# Editing a nanobody against a Propionivibrio ArsR family regulator

The starting design was a 115-residue nanobody that sat across helices and loops of an ArsR family transcriptional regulator from Propionivibrio. Every structure and binding outcome described here was predicted by computation, and none was measured.

Target sequence: MTNADKRDNGACGCALSARGRALLFGLSSLNRLRVLYALEDEERCVGELVDALGLSQSLVSQQLGLLLDGKLVSARRSGRRTYYAIASPDLNALLKMALDTYRHS

Starting design: QVQLQESGGGLVQPGGSLRLSCAASGSLFSKIILGWYRQPPGKQREWVATIIKEVLSNYADSVKGRFAISRDNAKNTVYLQMNDLKPEDTAVYYCNARRRRSTSWGQGTQVTVSS

Modelled complex:
């Protein structure tokens, strides 16, 4: 819905920021949440995420692509592997707040 | 390094239940991704369940709705509640812990589902 629409209705100051929209997309999928929280404390490559989460390589790669596009994660090449991490400390803090909300239910 | 010790395996009839426990030693337990794997007779080890934090779990399709993974950070313990057990659940069950590219395995506990 949002990424397919090349028009952004946020130009007049009454819509979500690009970061706010990216966060909502990241939090709206259980698999994206699993990937995000697996990256909360340390960077990981695709293979480590596949092994840890029990998801297929294609599904993990798809989720990482969406998270990269939304700028929720960053990628760093090291040797033969690409490592992913939460894009910034302020996003990591927001993810921890969201997790605390789930815990108090 | 995290050391892991499983317990709770045994012989059970089809439709029965078992609860596996895995005690972990070491600090930073709350930052560890914990899981259960199993190795059926004559087959390769396969993933069963993973828990991230205390609330984000995922399961192999073959065990969804029957198995529940949980963790108790105060006791440094991860659990696998196994209900409605079937003969194909027969395996050695292994606890697994992942942190900072380190992976630790327990020695395994045998679960046998047989009439």
């Amino acid at each position: 819905m949002t990424n397919a629409d090349k028009r952004d209705n946020g130009a007049c100051g009454c819509a979500l920021s690009a970061r706010g929209r990216a966060l909502l997309f990241g939090l709206s999928s259980l698999n994206r949440l699993r990937v995000l929280y697996a990256l909360e404390d340390e960077e990981r490559c695709v293979g480590e995420l596949v092994d840890a989460l029990g998801l297929s390589q294609s599904l993990v790669s798809q989720q990482l692509g969406l998270l990269l596009d939304g700028k929720l994660v960053s990628a760093r090449r090291s040797g033969r592997r690409t490592y992913y991490a939460i894009a910034s400390p302020d996003l990591n803090a927001l993810l921890k707040m969201a997790l605390d909300t789930y815990r108090h239910s | 390094q995290v050391q892991l010790q499983e317990s709770g395996g045994g012989l059970v009839q089809p439709g029965g239940s078992l609860r596996l426990s895995c005690a972990a030693s070491g600090s930073l337990f709350s930052k560890i991704i914990l899981g259960w794997y199993r190795q059926p007779p004559g087959k390769q080890r396969e993933w069963v369940a993973t828990i991230i934090k205390e609330v984000l779990s995922n399961y192999a399709d073959s065990v969804k709705g029957r198995f529940a993974i949980s963790r108790d950070n105060a006791k440094n313990t991860v659990y696998l509640q196994m209900n409605d057990l079937k003969p194909e659940d027969t395996a050695v069950y292994y606890c697994n812990a992942r942190r900072r590219r380190s992976t630790s395995w327990g020695q395994g506990t045998q679960v046998t589902v047989s009439s």

Numbering runs sequentially along each chain, without an antibody scheme. The binder's CDR2 laid I52 and L56 on a largely nonpolar surface formed by target L33, R34, Y37, A38 and L53, while binder K53 formed salt bridges with target E40 and D41. In CDR1, K31 touched target D41, and I33 rested on target A38 and A52. Framework residues met target D51, L53 and G54, and the arginine-rich CDR3 reached target E42 and E43.

Each mutant was made from, and compared with, the working design, meaning the best design up to that point.

## 1. I52F and N58W

The CDR2 edits I52F and N58W together ranked far worse. Binder I52 had nestled among target R34, Y37, A38 and L53, while binder N58 had touched target R34 and hydrogen bonded to the target L53 backbone. The mutant could not be placed reliably. The aromatic rings may have been too bulky, though neither edit could be blamed individually.

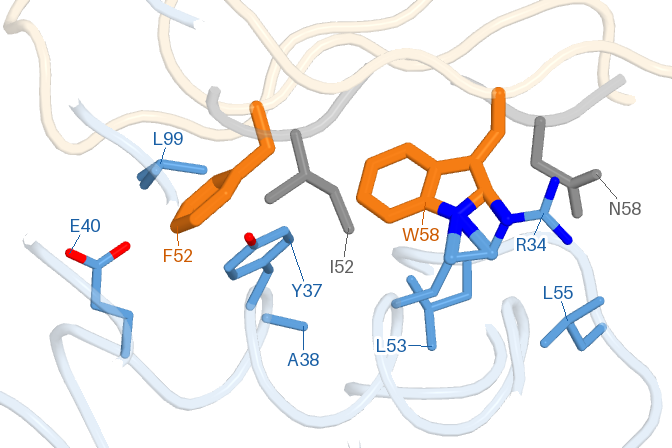
I52F and N58W near target R34, Y37, A38 and L53, with old side chains in gray, new ones in orange and target residues in blue. Each close-up shows one of several predicted models, with close polar atoms joined by dashes; only those that persist from model to model count as bonds in the text.

## 2. S57Q and R100K

Combining S57Q in CDR2 with R100K in CDR3 left the ranking about the same, and neither was kept. Both positions retained their backbone hydrogen bonds, to target R34 and E42 respectively. The lysine lost the arginine's packing against E42, while binder L56 gained contact with target R34.

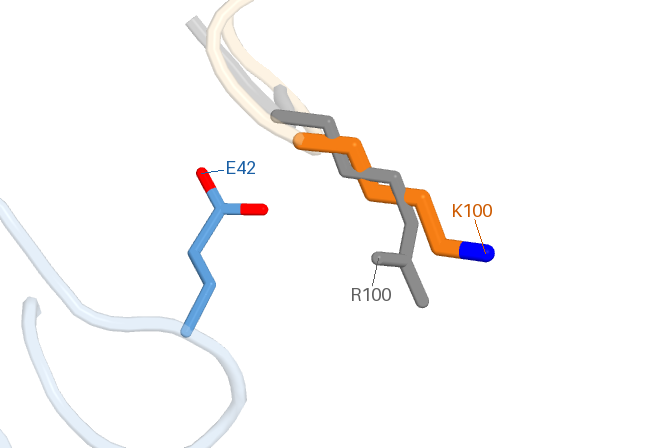
R100K beside target E42.

## 3. S57Q

On its own, S57Q was expected to leave affinity essentially unchanged, so the starting design stayed in place. Glutamine made the same backbone hydrogen bond to target R34 as serine, suggesting that this contact depended little on the side chain.

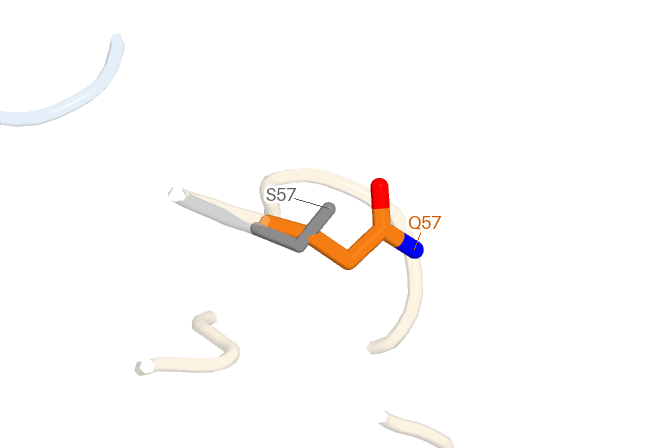
S57Q, with no target residue near enough to be drawn.

## 4. K53Y

The CDR2 edit K53Y was expected to reduce affinity. The lysine had paired with target E40 and D41 and leaned on target L99, whereas the tyrosine mutant had no dependable binding pose. Tyrosine offers nonpolar surface but no positive charge, so losing the salt bridges was a likely cause.

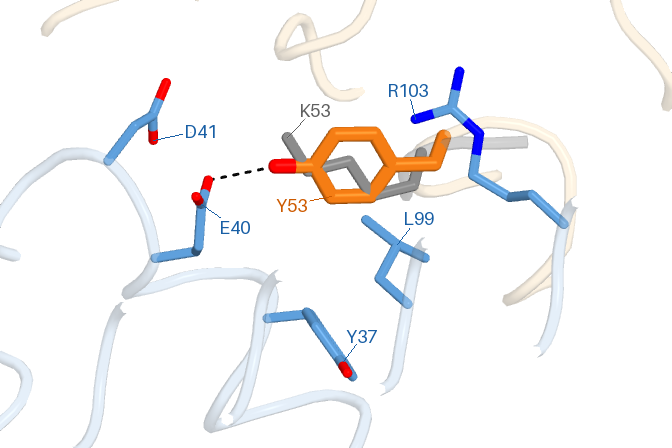
K53Y among target Y37, E40, D41, L99 and R103.

## 5. L28D

With L28D in CDR1, the mutant ranked better and became the working design. Neither leucine nor aspartate touched the target consistently. Elsewhere, binder R101 gained a backbone hydrogen bond to target E42, and binder R100 stopped packing against that residue. These indirect shifts did not clearly explain the gain.

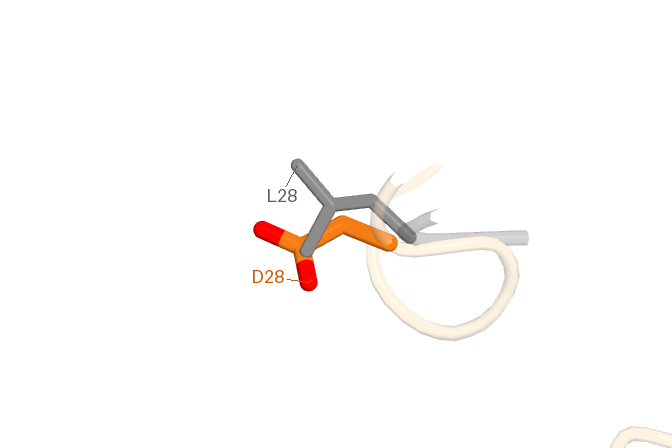
L28D, with no target residue within drawing range.

## 6. I33F and K53M

I33F in CDR1 and K53M in CDR2 were together expected to reduce affinity sharply. In the working design, binder I33 lay against target A38 and R44, and binder K53 bridged to target E40 and D41. No trustworthy pose emerged for the mutant. Methionine cannot form salt bridges, and phenylalanine may have crowded its site, so either edit could have been responsible.

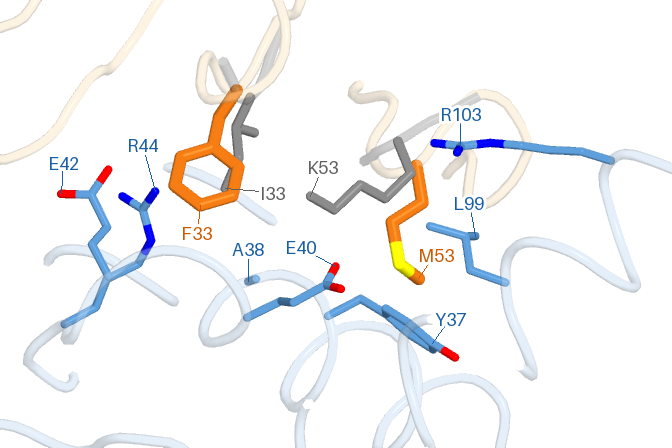
I33F and K53M, overlaid on the earlier design's pose, near target A38, E40, R44 and L99.

## 7. K31E

The CDR1 charge reversal K31E ranked far worse. The lysine had rested against target D41, and after the edit the binder's placement became uncertain. Although there had been no salt bridge to lose, a new carboxylate beside the target's acidic E40 to E43 stretch would plausibly be repelled.

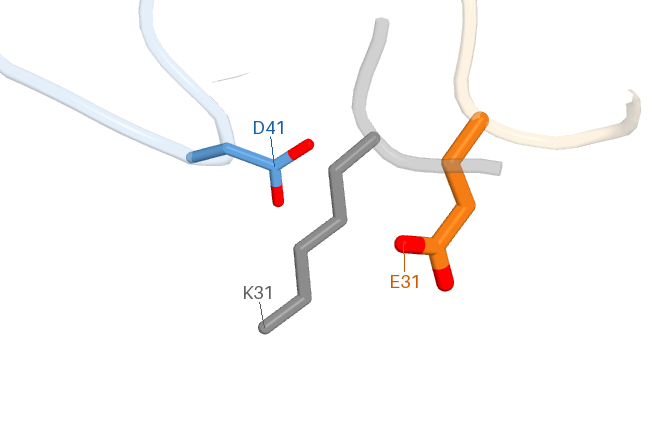
K31E next to target D41.

## 8. L34I and T50V

Pairing L34I in CDR1 with T50V in CDR2 was expected to enhance affinity, and both edits were carried forward. Binder position 34 had no stable target contact before or after. Binder T50 had touched target A52 and hydrogen bonded to its backbone; valine packed against target L53, and binder W47 now bonded to the A52 backbone. Binder I52 also lost contact with target A38. A nonpolar side chain of threonine's size may have suited this spot, but its contribution was not separated from that of L34I.

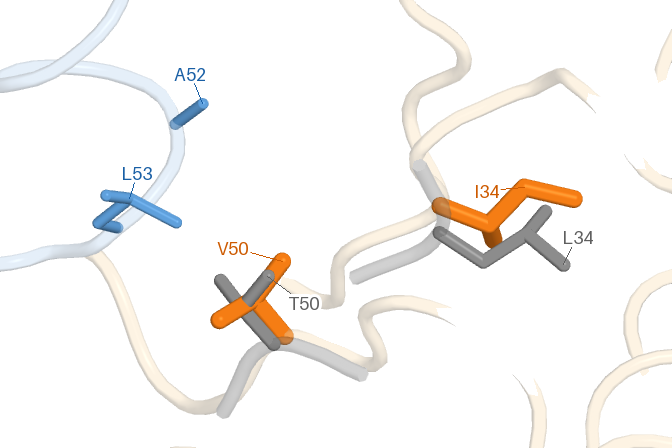
T50V and L34I, shown with target A52 and L53.

## 9. I52V and R101Y

The mutant carrying I52V in CDR2 and R101Y in CDR3 ranked far worse, and its pose could not be resolved with confidence. Binder I52 had contacted target R34, Y37 and L53. Binder R101, despite lying near the like charge of target R76, had made a salt bridge with target E43, a backbone hydrogen bond to E42 and contact with Y83. The cost may have come from the shorter side chain at 52, the lost charge at 101, or both.

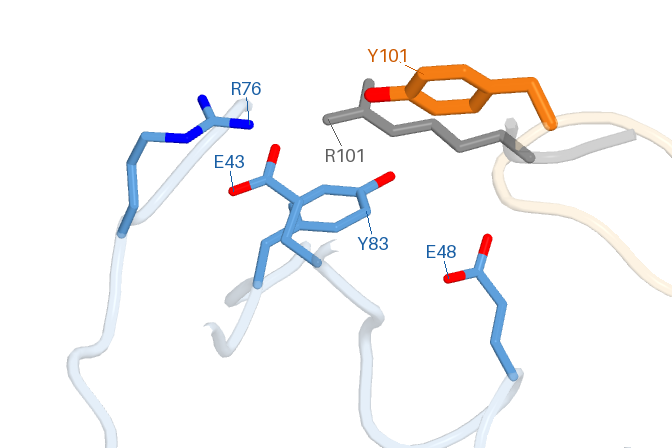
R101Y with target E43, E48, R76 and Y83.

## 10. S57T and R98L

S57T in CDR2 plus R98L in CDR3 gave a worse ranking. Threonine preserved the backbone hydrogen bond to target R34. Binder R98 had lain against target D51 and A52, whereas leucine touched target R44, E48 and A52 and made a backbone hydrogen bond to R44. Meanwhile, target E42 lost its salt bridge with binder R99 and its backbone hydrogen bonds with binder R100 and R101. CDR3 seemed to have shifted, giving up more than it gained.

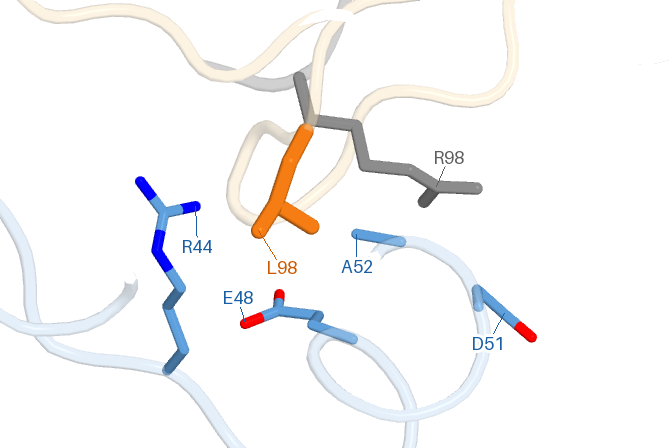
R98L near target R44, E48, D51 and A52.

## 11. I32A and L56I

Together, I32A in CDR1 and L56I in CDR2 ranked better, and both entered the working design. Binder position 32 made no lasting target contact with either side chain. At binder position 56, isoleucine kept leucine's contacts with target L33 and Y37 and added R34 and L99, while binder E54 lost contact with target R103. The different branching may have fitted the helical surface more fully, although an indirect benefit from I32A remained possible.

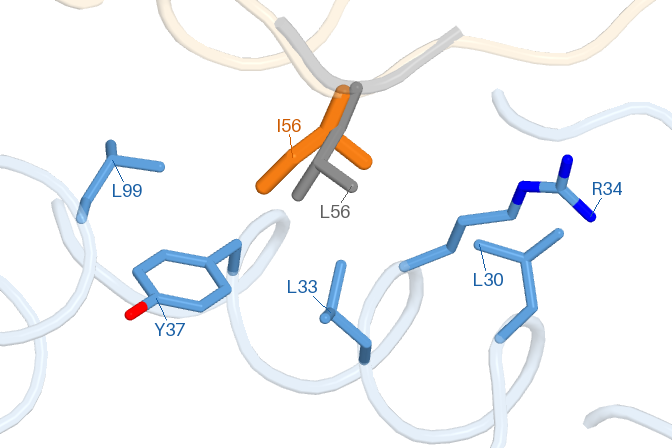
L56I against target L30, L33, R34, Y37 and L99.

## 12. E54I and R98G

E54I in CDR2, combined with R98G in CDR3, was expected to reduce affinity greatly. The isoleucine reached target R103, where glutamate had held no regular contact. Glycine, however, gave up the arginine's packing against target D51 and A52 and only grazed E42 and R44. Binder R99 gained packing against target E42, but binder R101 lost its backbone bond there, and binder I56 lost target L33. Glycine may have loosened CDR3, though its effect was not isolated.

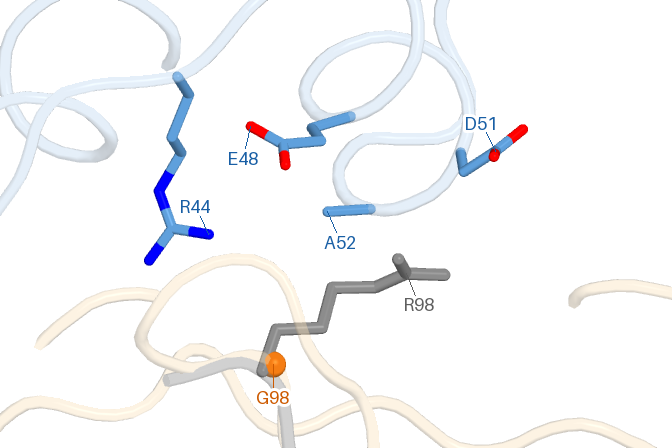
R98G alongside target R44, E48, D51 and A52.

## 13. V50W

The single CDR2 edit V50W ranked far worse. Valine had fitted against target A52 and L53, and with tryptophan the prediction found no convincing arrangement. A site that had accommodated threonine and valine probably lacked room for an indole ring.

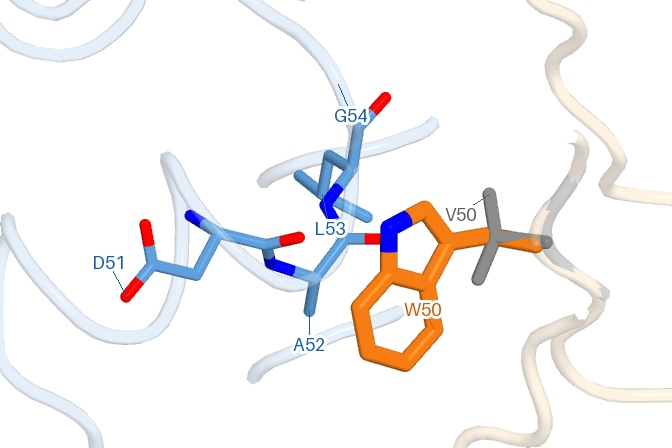
V50W, superimposed on the earlier design's pose, with target D51, A52, L53 and G54.

## 14. I33G

In CDR1, I33G was expected to cause a large reduction in affinity. Removing the side chain that had met target A38 and R44 left the binder without a well-defined pose. Lost packing, extra backbone flexibility or both could have accounted for this.

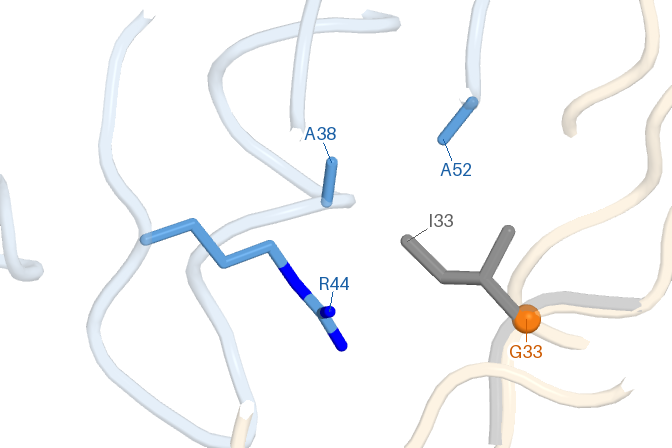
I33G, laid onto the earlier design's pose, near target A38, R44 and A52.

## 15. V50T and K53R

The CDR2 edits V50T and K53R ranked worse as a pair. Threonine recovered its hydrogen bond to the target A52 backbone, while valine's packing and the bond from binder W47 disappeared. Arginine kept target E40 and L99, but exchanged the D41 salt bridge for one with D100, lost target Y37 and approached the positive target R103. Binder I33 and I52 also lost target R44 and R34, respectively. Preserving size at one position and charge at the other did not preserve the contacts.

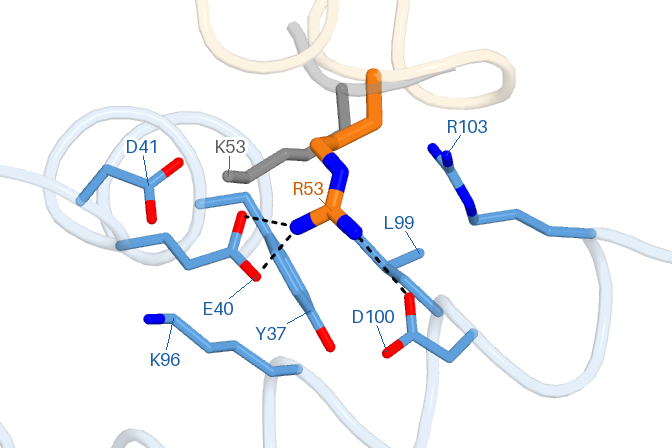
K53R among target Y37, E40, D41, L99, D100 and R103.

## 16. I52L and R100E

With I52L in CDR2 and R100E in CDR3, the mutant ranked far worse. Leucine retained target R34, Y37 and L53 and added A38, and glutamate retained the backbone hydrogen bond to target E42. Binder E54 gained contact with target R103, but binder W47 and V50 lost their contacts with target A52. Repulsion from the acidic loop or a small displacement of CDR2 might have contributed, though the contacts alone did not explain so large a drop.

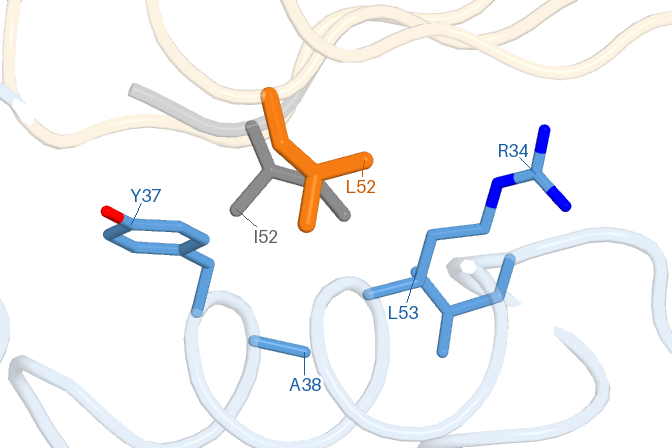
I52L with target R34, Y37, A38 and L53.

## The final design

The best design was mutant 11, which carried L28D, I32A, L34I, T50V and L56I. It ranked far better than the starting design, and its interface was predicted with confidence.

Final sequence: QVQLQESGGGLVQPGGSLRLSCAASGSDFSKAIIGWYRQPPGKQREWVAVIIKEVISNYADSVKGRFAISRDNAKNTVYLQMNDLKPEDTAVYYCNARRRRSTSWGQGTQVTVSS

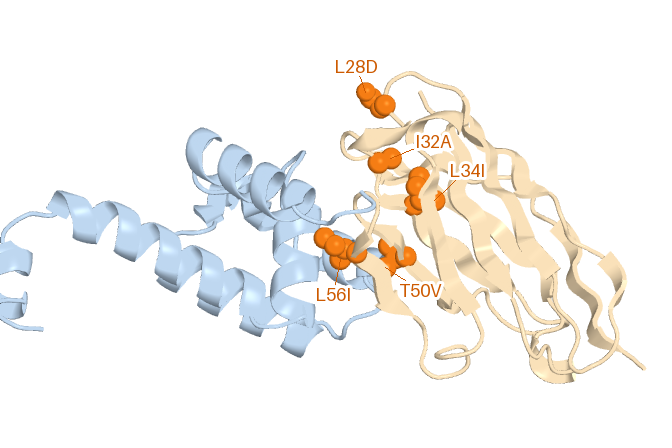
The whole final complex, with the target in pale blue, the binder in pale orange and side chains that differ from the start as orange spheres.

## What this target wants from a binder

The predictions favored branched aliphatic side chains against the target's helices: isoleucine at binder positions 33, 52 and 56, and valine at 50, flanked by hydrogen bonds from binder Y37, W47 and N58. The preferences at 52 and 56, and for valine over threonine at 50, rested on paired edits.

Around target E40 to E43, they favored positive charge, with lysines at binder positions 31 and 53 and a basic CDR3. In that loop, R98 covered target D51 and A52, while R99 and R101 formed salt bridges with target E42 and E43. Binder positions 57 and 100 made backbone hydrogen bonds and tolerated glutamine and lysine, respectively.

The predictions argued against acidic residues facing the target's acidic loop, new aromatic rings at binder positions 33, 50, 52 and 53, and glycine where a side chain had packed against the target.